Antibody variants against a halobacterial PIN domain protein

A tryptophan on a helix marked one side of the site addressed here, on a PIN domain-containing protein from Halobacteria. The rest of the site combined aliphatic and aromatic side chains with many acidic ones. The binder was an antibody Fv, and each variant was compared with the parent sequence, meaning the best design up to that point. All structures and outcomes described here are computed predictions, and none has been checked by experiment.

Target sequence: MYVDTDVVLAVLKADDWLSSAVDLEKIPDPKTSVATCIEVQYAMQDEWDRERRTTVHEQLADEGVQLVPLRFEHIDAGSTLQRAYERLNLFDAVHLGVATVLDETVVSTDTLYPEIQEIEHIDPRDLE

Starting Fv: VH: EVTLKESGPALVKPTQTLTLTCTFSGFSFNFRLIDAGWIRQPPGKALEWLANILVPQLEAYNPSLKNRLTISKDTSKNQVVLTMTNMDPVDTATYYCARILSNYLAVWGQGTMVTVSS VL: DIQMTQSPSSLSASVGDRVTITCLASEDIDDKLAWYQQKPGKAPKLLIYAADKLQSGVPSRFSGSGSGTDYTLTISSLQPEDFATYYCQQSESGTFTFGGGTKVEIK

This is the structural model for those sequences.
Amino acid sequence: MYVDTDVVLAVLKADDWLSSAVDLEKIPDPKTSVATCIEVQYAMQDEWDRERRTTVHEQLADEGVQLVPLRFEHIDAGSTLQRAYERLNLFDAVHLGVATVLDETVVSTDTLYPEIQEIEHIDPRDLE
Amino acid sequence: EVTLKESGPALVKPTQTLTLTCTFSGFSFNFRLIDAGWIRQPPGKALEWLANILVPQLEAYNPSLKNRLTISKDTSKNQVVLTMTNMDPVDTATYYCARILSNYLAVWGQGTMVTVSS
Amino acid sequence: DIQMTQSPSSLSASVGDRVTITCLASEDIDDKLAWYQQKPGKAPKLLIYAADKLQSGVPSRFSGSGSGTDYTLTISSLQPEDFATYYCQQSESGTFTFGGGTKVEIK
Repeated sequence: MYVDTDVVLAVLKADDWLSSAVDLEKIPDPKTSVATCIEVQYAMQDEWDRERRTTVHEQLADEGVQLVPLRFEHIDAGSTLQRAYERLNLFDAVHLGVATVLDETVVSTDTLYPEIQEIEHIDPRDLE
Repeated sequence: EVTLKESGPALVKPTQTLTLTCTFSGFSFNFRLIDAGWIRQPPGKALEWLANILVPQLEAYNPSLKNRLTISKDTSKNQVVLTMTNMDPVDTATYYCARILSNYLAVWGQGTMVTVSS
Repeated sequence: DIQMTQSPSSLSASVGDRVTITCLASEDIDDKLAWYQQKPGKAPKLLIYAADKLQSGVPSRFSGSGSGTDYTLTISSLQPEDFATYYCQQSESGTFTFGGGTKVEIK
């Protein structure tokens, strides 16, 4: 399954009270893309120091989440989705592009993703 | 640089449902990654925390008000929304939204006054 | 529920005075405490986070100290712009609780 940036942040920010929000053991073969590392750096610029922000790939590896390299076919797939769904921002388009090319279900709490017919989506809170 | 602005009705009648929105601007990352909260302050009284919504969508509520409160995000409008049911004159207050950084209320909106009266 | 008892509820002081405000938590909050300043008609502003860390742009005359259940905000030399109401806030256990506030007034 492809995990979106909100799921990655829930895992990487986890302490005792956050650890109940997302359970990686319920997500089979979790993977994300290099775009997630970039998005985390932007989103955490006011909360995390530089070392923590720039080592996201190591933190993900420690959690058993696979990083997928970005390729042109991911960007092309994402661009096609953006043309069809103008509410998708750049990072959404890249995440969904990667997931589409890999034929992976997207795990995210984003309320727009259920509206996108080209993808399979599941909310992490609905996983068994 | 991140700015917040509250909006909603300035006057509501007792028993009505209040809906407040907080519009975020001045950021470049995905809005759904923003942590936010709502706080109120009755005239001349102390601050009272109402609710938080934290990534990925972990909601927390003031235990004394939890049956009346719902917090949510509208990512299409960059808004955090607070709904409070069964309004009463004691709920008359200035309502603030805030951006949460590491469980602290780091950036506040200017607040909006809500009056509950017949 | 973690309750915050803030004292004093008000004080009068002169410019240049050292001012001390205290918050007592009903249980250990593990330094998960913030201090806010609020001027009349304005939104609160974060001063101190994690009990003793100064928020960016806040003057160094403000400092936070304490641990466990007992926390203190100190203003080392009160300035005219420091006349305001101050609030503490705990963030232990996933819910927030504010103190009752301390109004600092001109003597």

Residues are numbered sequentially along each chain, not by an antibody convention. In the starting model, heavy-chain Arg32 of CDR-H1 formed salt bridges with target Asp4, Asp6, Asp92 and Asp110. CDR-H2 lay against the tryptophan, target Trp17, and reached across to target Thr109, while CDR-H3 met the loop bearing target Asp46 and Glu47.

The first trial, heavy-chain Leu101Arg, was inferior by the score to the starting sequence. The CDR-H3 leucine had rested against target Asp46 and Glu47. Arginine might seem a natural partner for these acids, but the variant could not be placed reliably on the target, so no new contacts were available to explain the result.

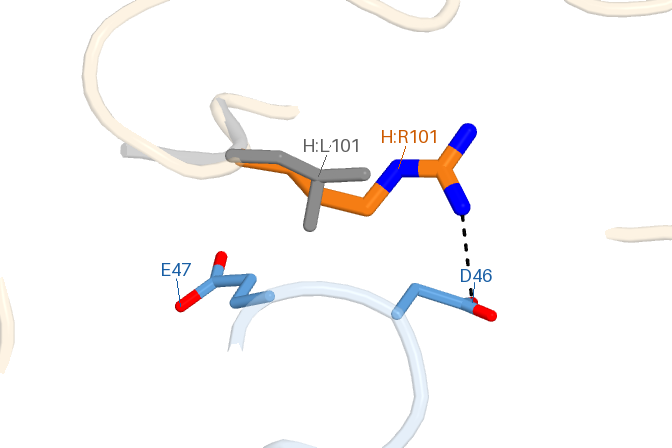
Heavy-chain Leu101Arg beside target Asp46 and Glu47, with the old side chain gray, the new one orange and target residues blue. Throughout, dashed lines are the polar contacts of just the one model drawn; the text goes by what most predictions agree on, which may be fewer bonds.

Light-chain Gly94Pro scored as superior and entered the parent sequence. The CDR-L3 glycine had made no consistent contact, whereas proline lay against target Trp17. Light-chain Ser91 also gained a backbone hydrogen bond to that tryptophan, although heavy-chain Gln57 lost one to the backbone of target Thr109. Proline rings pack well on aromatic side chains, and a stiffer loop may also have helped.

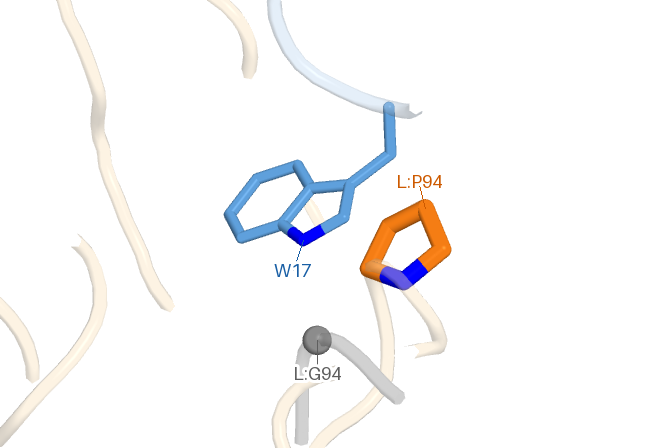
Light-chain Gly94Pro beside target Trp17.

With heavy-chain Phe29Gly, the design was far inferior by the score. This CDR-H1 phenylalanine had covered target Tyr42 and Ala43, and without it no dependable binding mode emerged. Glycine presumably gave up the packing on that helix and loosened the loop as well.

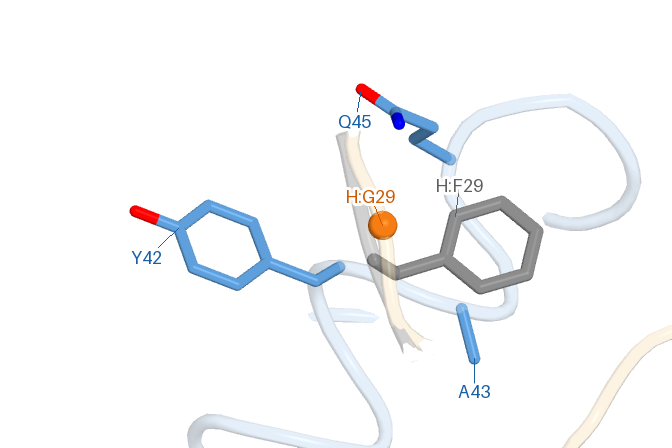
Heavy-chain Phe29Gly with target Tyr42, Ala43 and Gln45.

Heavy-chain Pro56Tyr proved far superior and was carried forward. The CDR-H2 proline had touched target Asp6, Ala10 and Thr109, with a backbone hydrogen bond to the last. Tyrosine kept the packing on target Ala10 and Thr109 and extended to Val7, Val22, Pro124 and Arg125. The large ring probably filled a partly hydrophobic space beyond the reach of proline, outweighing the loss of both that hydrogen bond and the one from light-chain Ser91.

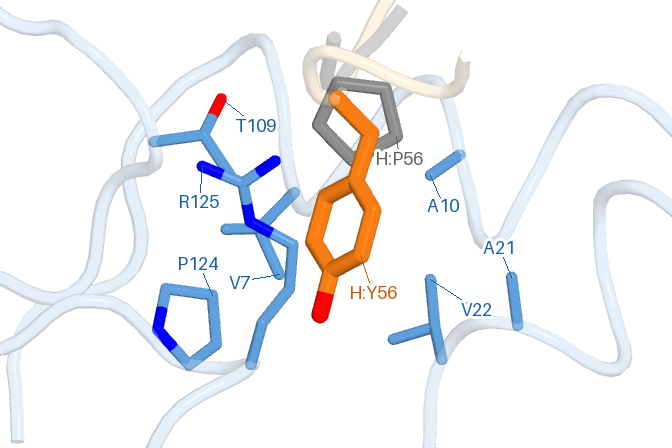
Heavy-chain Pro56Tyr among target Val7, Ala10, Val22, Thr109, Pro124 and Arg125.

The double mutation heavy-chain Leu33Glu/Asp35Thr was far inferior to the parent sequence. In CDR-H1, the leucine had nestled among target Thr5, Asp6, Leu9, Glu39 and Ala43, while the aspartate had paired with target Lys13, despite lying near the like charge of target Glu47. The variant's placement was uncertain. A carboxylate among acids and a lost salt bridge were both plausible costs, which this trial could not separate.

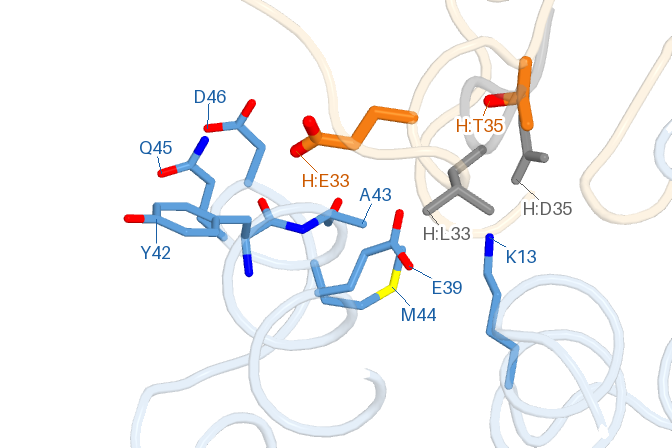
Heavy-chain Leu33Glu/Asp35Thr near target Lys13, Glu39, Tyr42 and Ala43.

Heavy-chain Leu33Pro/Leu101Phe also scored as far inferior. It replaced the leucine beside target Leu9 and Ala43 along with the one against target Asp46 and Glu47, and gave no trustworthy complex. Proline may have distorted CDR-H1, or phenylalanine may have fitted poorly in CDR-H3.

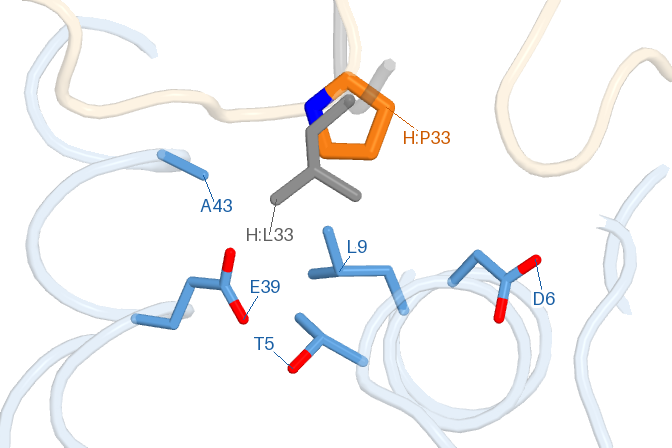
Heavy-chain Leu33Pro with target Thr5, Asp6, Leu9, Glu39 and Ala43.

The next trial, heavy-chain Phe29Leu/Asn103Phe, was far inferior by the score. In the parent sequence, heavy-chain Asn103 of CDR-H3 had formed a hydrogen bond with target Asp15, which a phenylalanine side chain cannot do. The ring on target Tyr42 was removed too, and the model did not settle on a convincing arrangement.

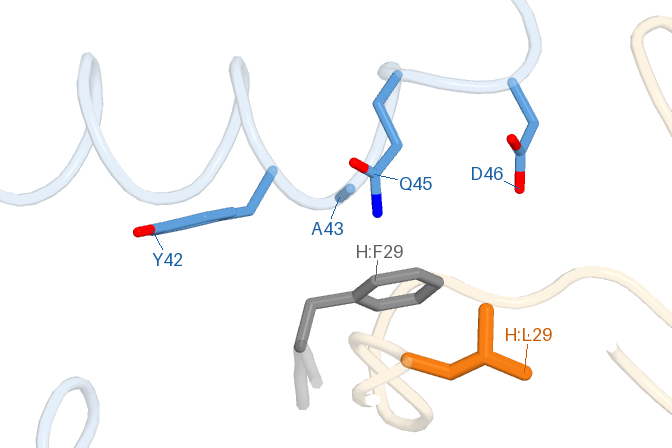
Heavy-chain Phe29Leu with target Tyr42, Ala43, Gln45 and Asp46.

Taken alone, heavy-chain Phe29Leu was again far inferior. The complex remained ill defined, so this mutation sufficed for a large loss, and the effect of heavy-chain Asn103Phe stayed unknown. Hydrophobicity was apparently not enough against target Tyr42 and Ala43, where the flat face and reach of a ring seemed to matter.

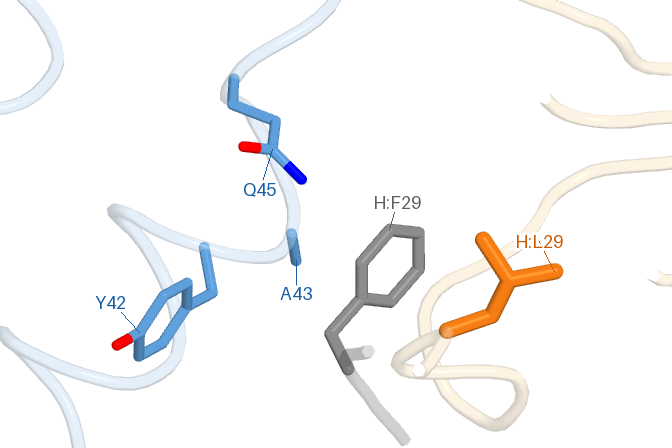
Heavy-chain Phe29Leu beside target Tyr42, Ala43 and Gln45.

Heavy-chain Phe29Asn/Ile100Asp gave a far inferior design. Asparagine still touched target Tyr42 and Ala43, while the aspartate made no lasting contact where isoleucine had grazed target Glu47. Elsewhere, heavy-chain Leu33, Val55 and Gln57 lost their packing on target Ala43, Leu9 and Thr109, respectively. A small amide was probably a poor substitute for the ring, though added negative charge near an acidic loop could also have contributed.

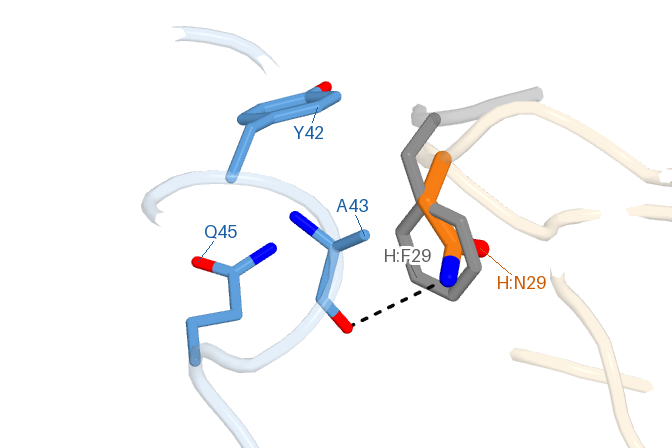
Heavy-chain Phe29Asn with target Tyr42, Ala43 and Gln45.

By the score, heavy-chain Leu54Phe/Leu58Tyr was superior, and it became the parent sequence. Both CDR-H2 rings kept the partners of the leucines, with phenylalanine on target Trp17 and tyrosine on target Trp17, Leu18 and Ala21. Heavy-chain Val55 lost its packing on target Asp6. Broader aromatic surfaces may have covered the tryptophan's helix more fully, but neither mutation could be credited individually.

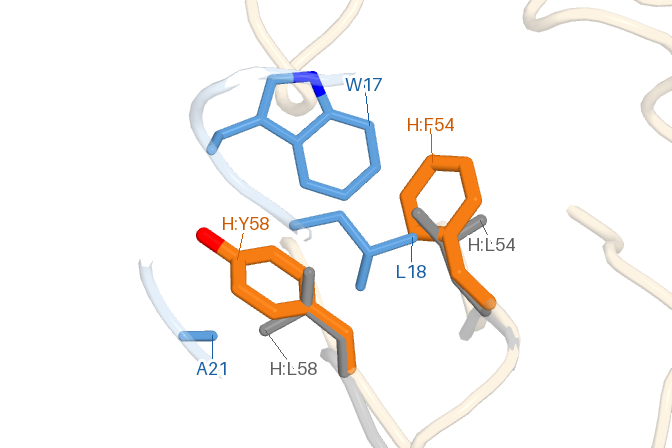
Heavy-chain Leu54Phe/Leu58Tyr with target Trp17, Leu18 and Ala21.

Light-chain Pro94Ser scored about level with the parent sequence, which retained proline. Serine lay against target Trp17 as proline had. The earlier gain over glycine therefore seemed to owe more to having a side chain against the tryptophan than to proline's particular ring or rigidity.

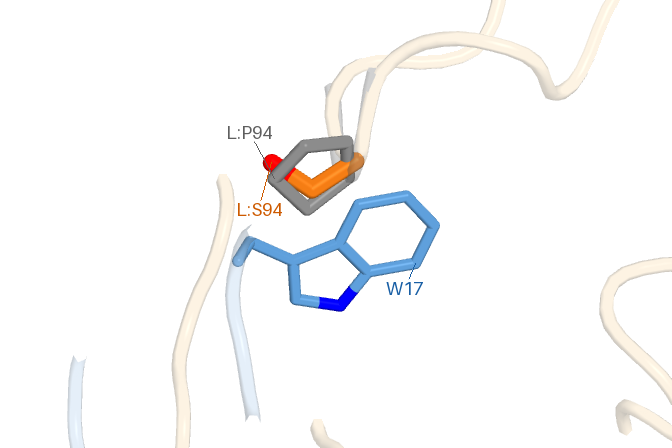
Light-chain Pro94Ser beside target Trp17.

The mutation heavy-chain Val55Ala was inferior by the score. Valine had packed against target Leu9, whereas alanine only brushed target Asp6, Leu9, Ala10 and Leu18. A hydrogen bond between heavy-chain Asn30 and target Asn89 also disappeared. The shorter side chain probably left a hydrophobic space underfilled.

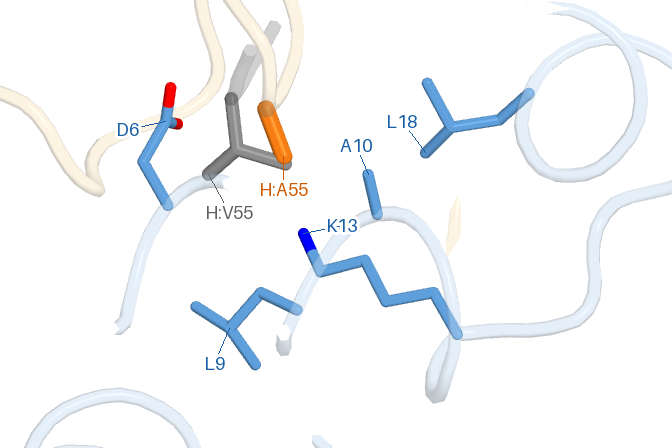
Heavy-chain Val55Ala among target Asp6, Leu9, Ala10, Lys13 and Leu18.

Heavy-chain Phe29Trp/Leu33Asp came out far inferior. Both original residues had met the helix carrying target Ala43, and the variant had no reliable docked position. Tryptophan may have been too bulky, but aspartate near target Asp6 and Glu39 could have accounted for the loss by itself.

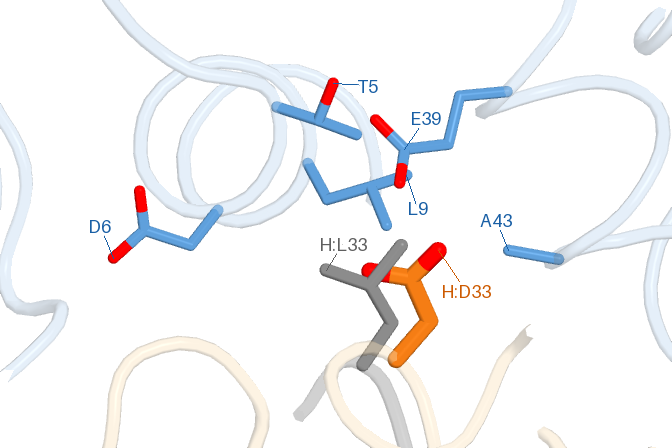
Heavy-chain Leu33Asp with target Thr5, Asp6, Leu9, Glu39 and Ala43.

For heavy-chain Val55Leu/Tyr56Thr, the score was far inferior. Leucine touched target Asp6 and Ala10 as well as Leu9. Threonine formed a hydrogen bond with target Asp6 but, of the tyrosine's packing partners, kept only Thr109. Heavy-chain Tyr58 left target Trp17 and gained Ala10 and Val22, while heavy-chain Gln57 exchanged packing on target Thr109 for a hydrogen bond to Arg125. The new contacts apparently did not make up for the missing ring, although the larger leucine may have shared responsibility.

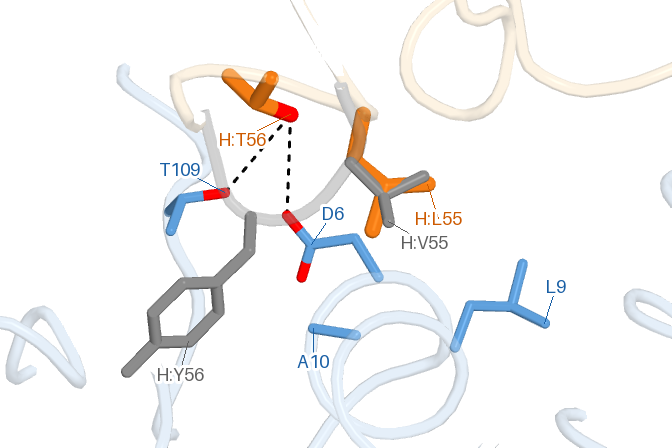
Heavy-chain Val55Leu/Tyr56Thr with target Asp6, Leu9, Ala10 and Thr109.

Heavy-chain Tyr58Arg/Arg99His was far inferior to the parent sequence. The tyrosine had covered target Trp17, Leu18 and Ala21, and the CDR-H3 arginine had formed a salt bridge with target Asp46. No credible complex was obtained. Either a charge on the hydrophobic patch or the shorter, mostly neutral histidine could have been the cause.

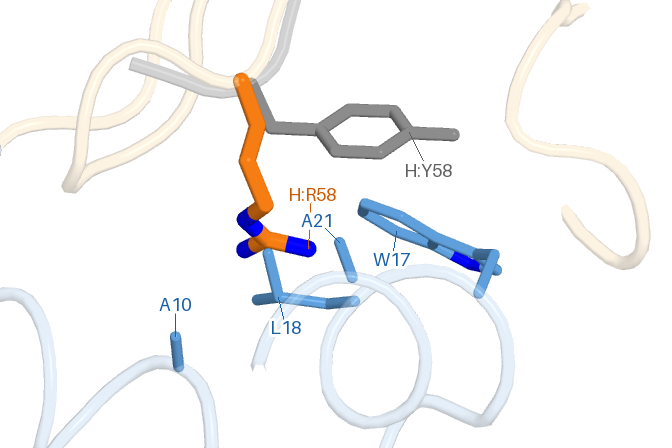
Heavy-chain Tyr58Arg with target Ala10, Trp17, Leu18 and Ala21.

The best design overall combined heavy-chain Leu54Phe/Pro56Tyr/Leu58Tyr with light-chain Gly94Pro. It was far superior to the start by the score, and its interface was predicted with confidence.

Final Fv: VH: EVTLKESGPALVKPTQTLTLTCTFSGFSFNFRLIDAGWIRQPPGKALEWLANIFVYQYEAYNPSLKNRLTISKDTSKNQVVLTMTNMDPVDTATYYCARILSNYLAVWGQGTMVTVSS VL: DIQMTQSPSSLSASVGDRVTITCLASEDIDDKLAWYQQKPGKAPKLLIYAADKLQSGVPSRFSGSGSGTDYTLTISSLQPEDFATYYCQQSESPTFTFGGGTKVEIK

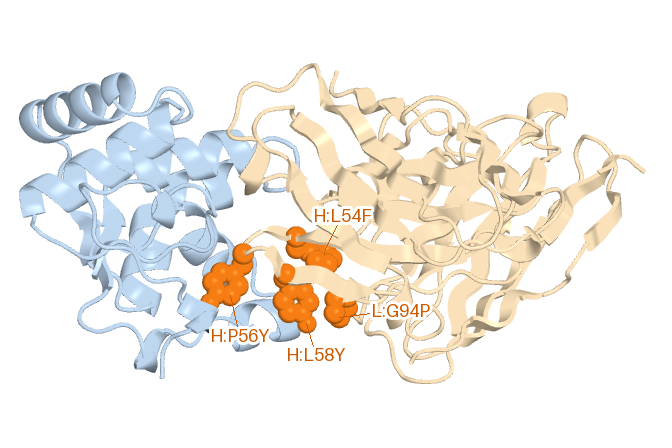
The final complex, with the target pale blue, the binder pale orange and side chains that differ from the start as orange spheres.

Taken together, the predictions favored aromatic and hydrophobic packing on this largely acidic target. The clearest preferences were for phenylalanine at heavy-chain position 29, against target Tyr42 and Ala43, and tyrosine at heavy-chain position 56, reaching target Val7, Val22 and Pro124. Around target Trp17, they favored heavy-chain Phe54 and Tyr58 as a pair, with proline or serine at light-chain position 94. Valine was preferred to alanine at heavy-chain position 55, and leucine to arginine at 101.

The best model also retained heavy-chain Leu33 and the salt bridges of heavy-chain Arg32, Asp35 and Arg99, although Arg32 was never varied and the others changed only in double mutations. The predictions argued against shrinking the packed side chains and, less directly, against acids or proline at heavy-chain position 33. Replacing a packed side chain with a charged one was never favored in these trials, even where the neighboring target charges looked complementary.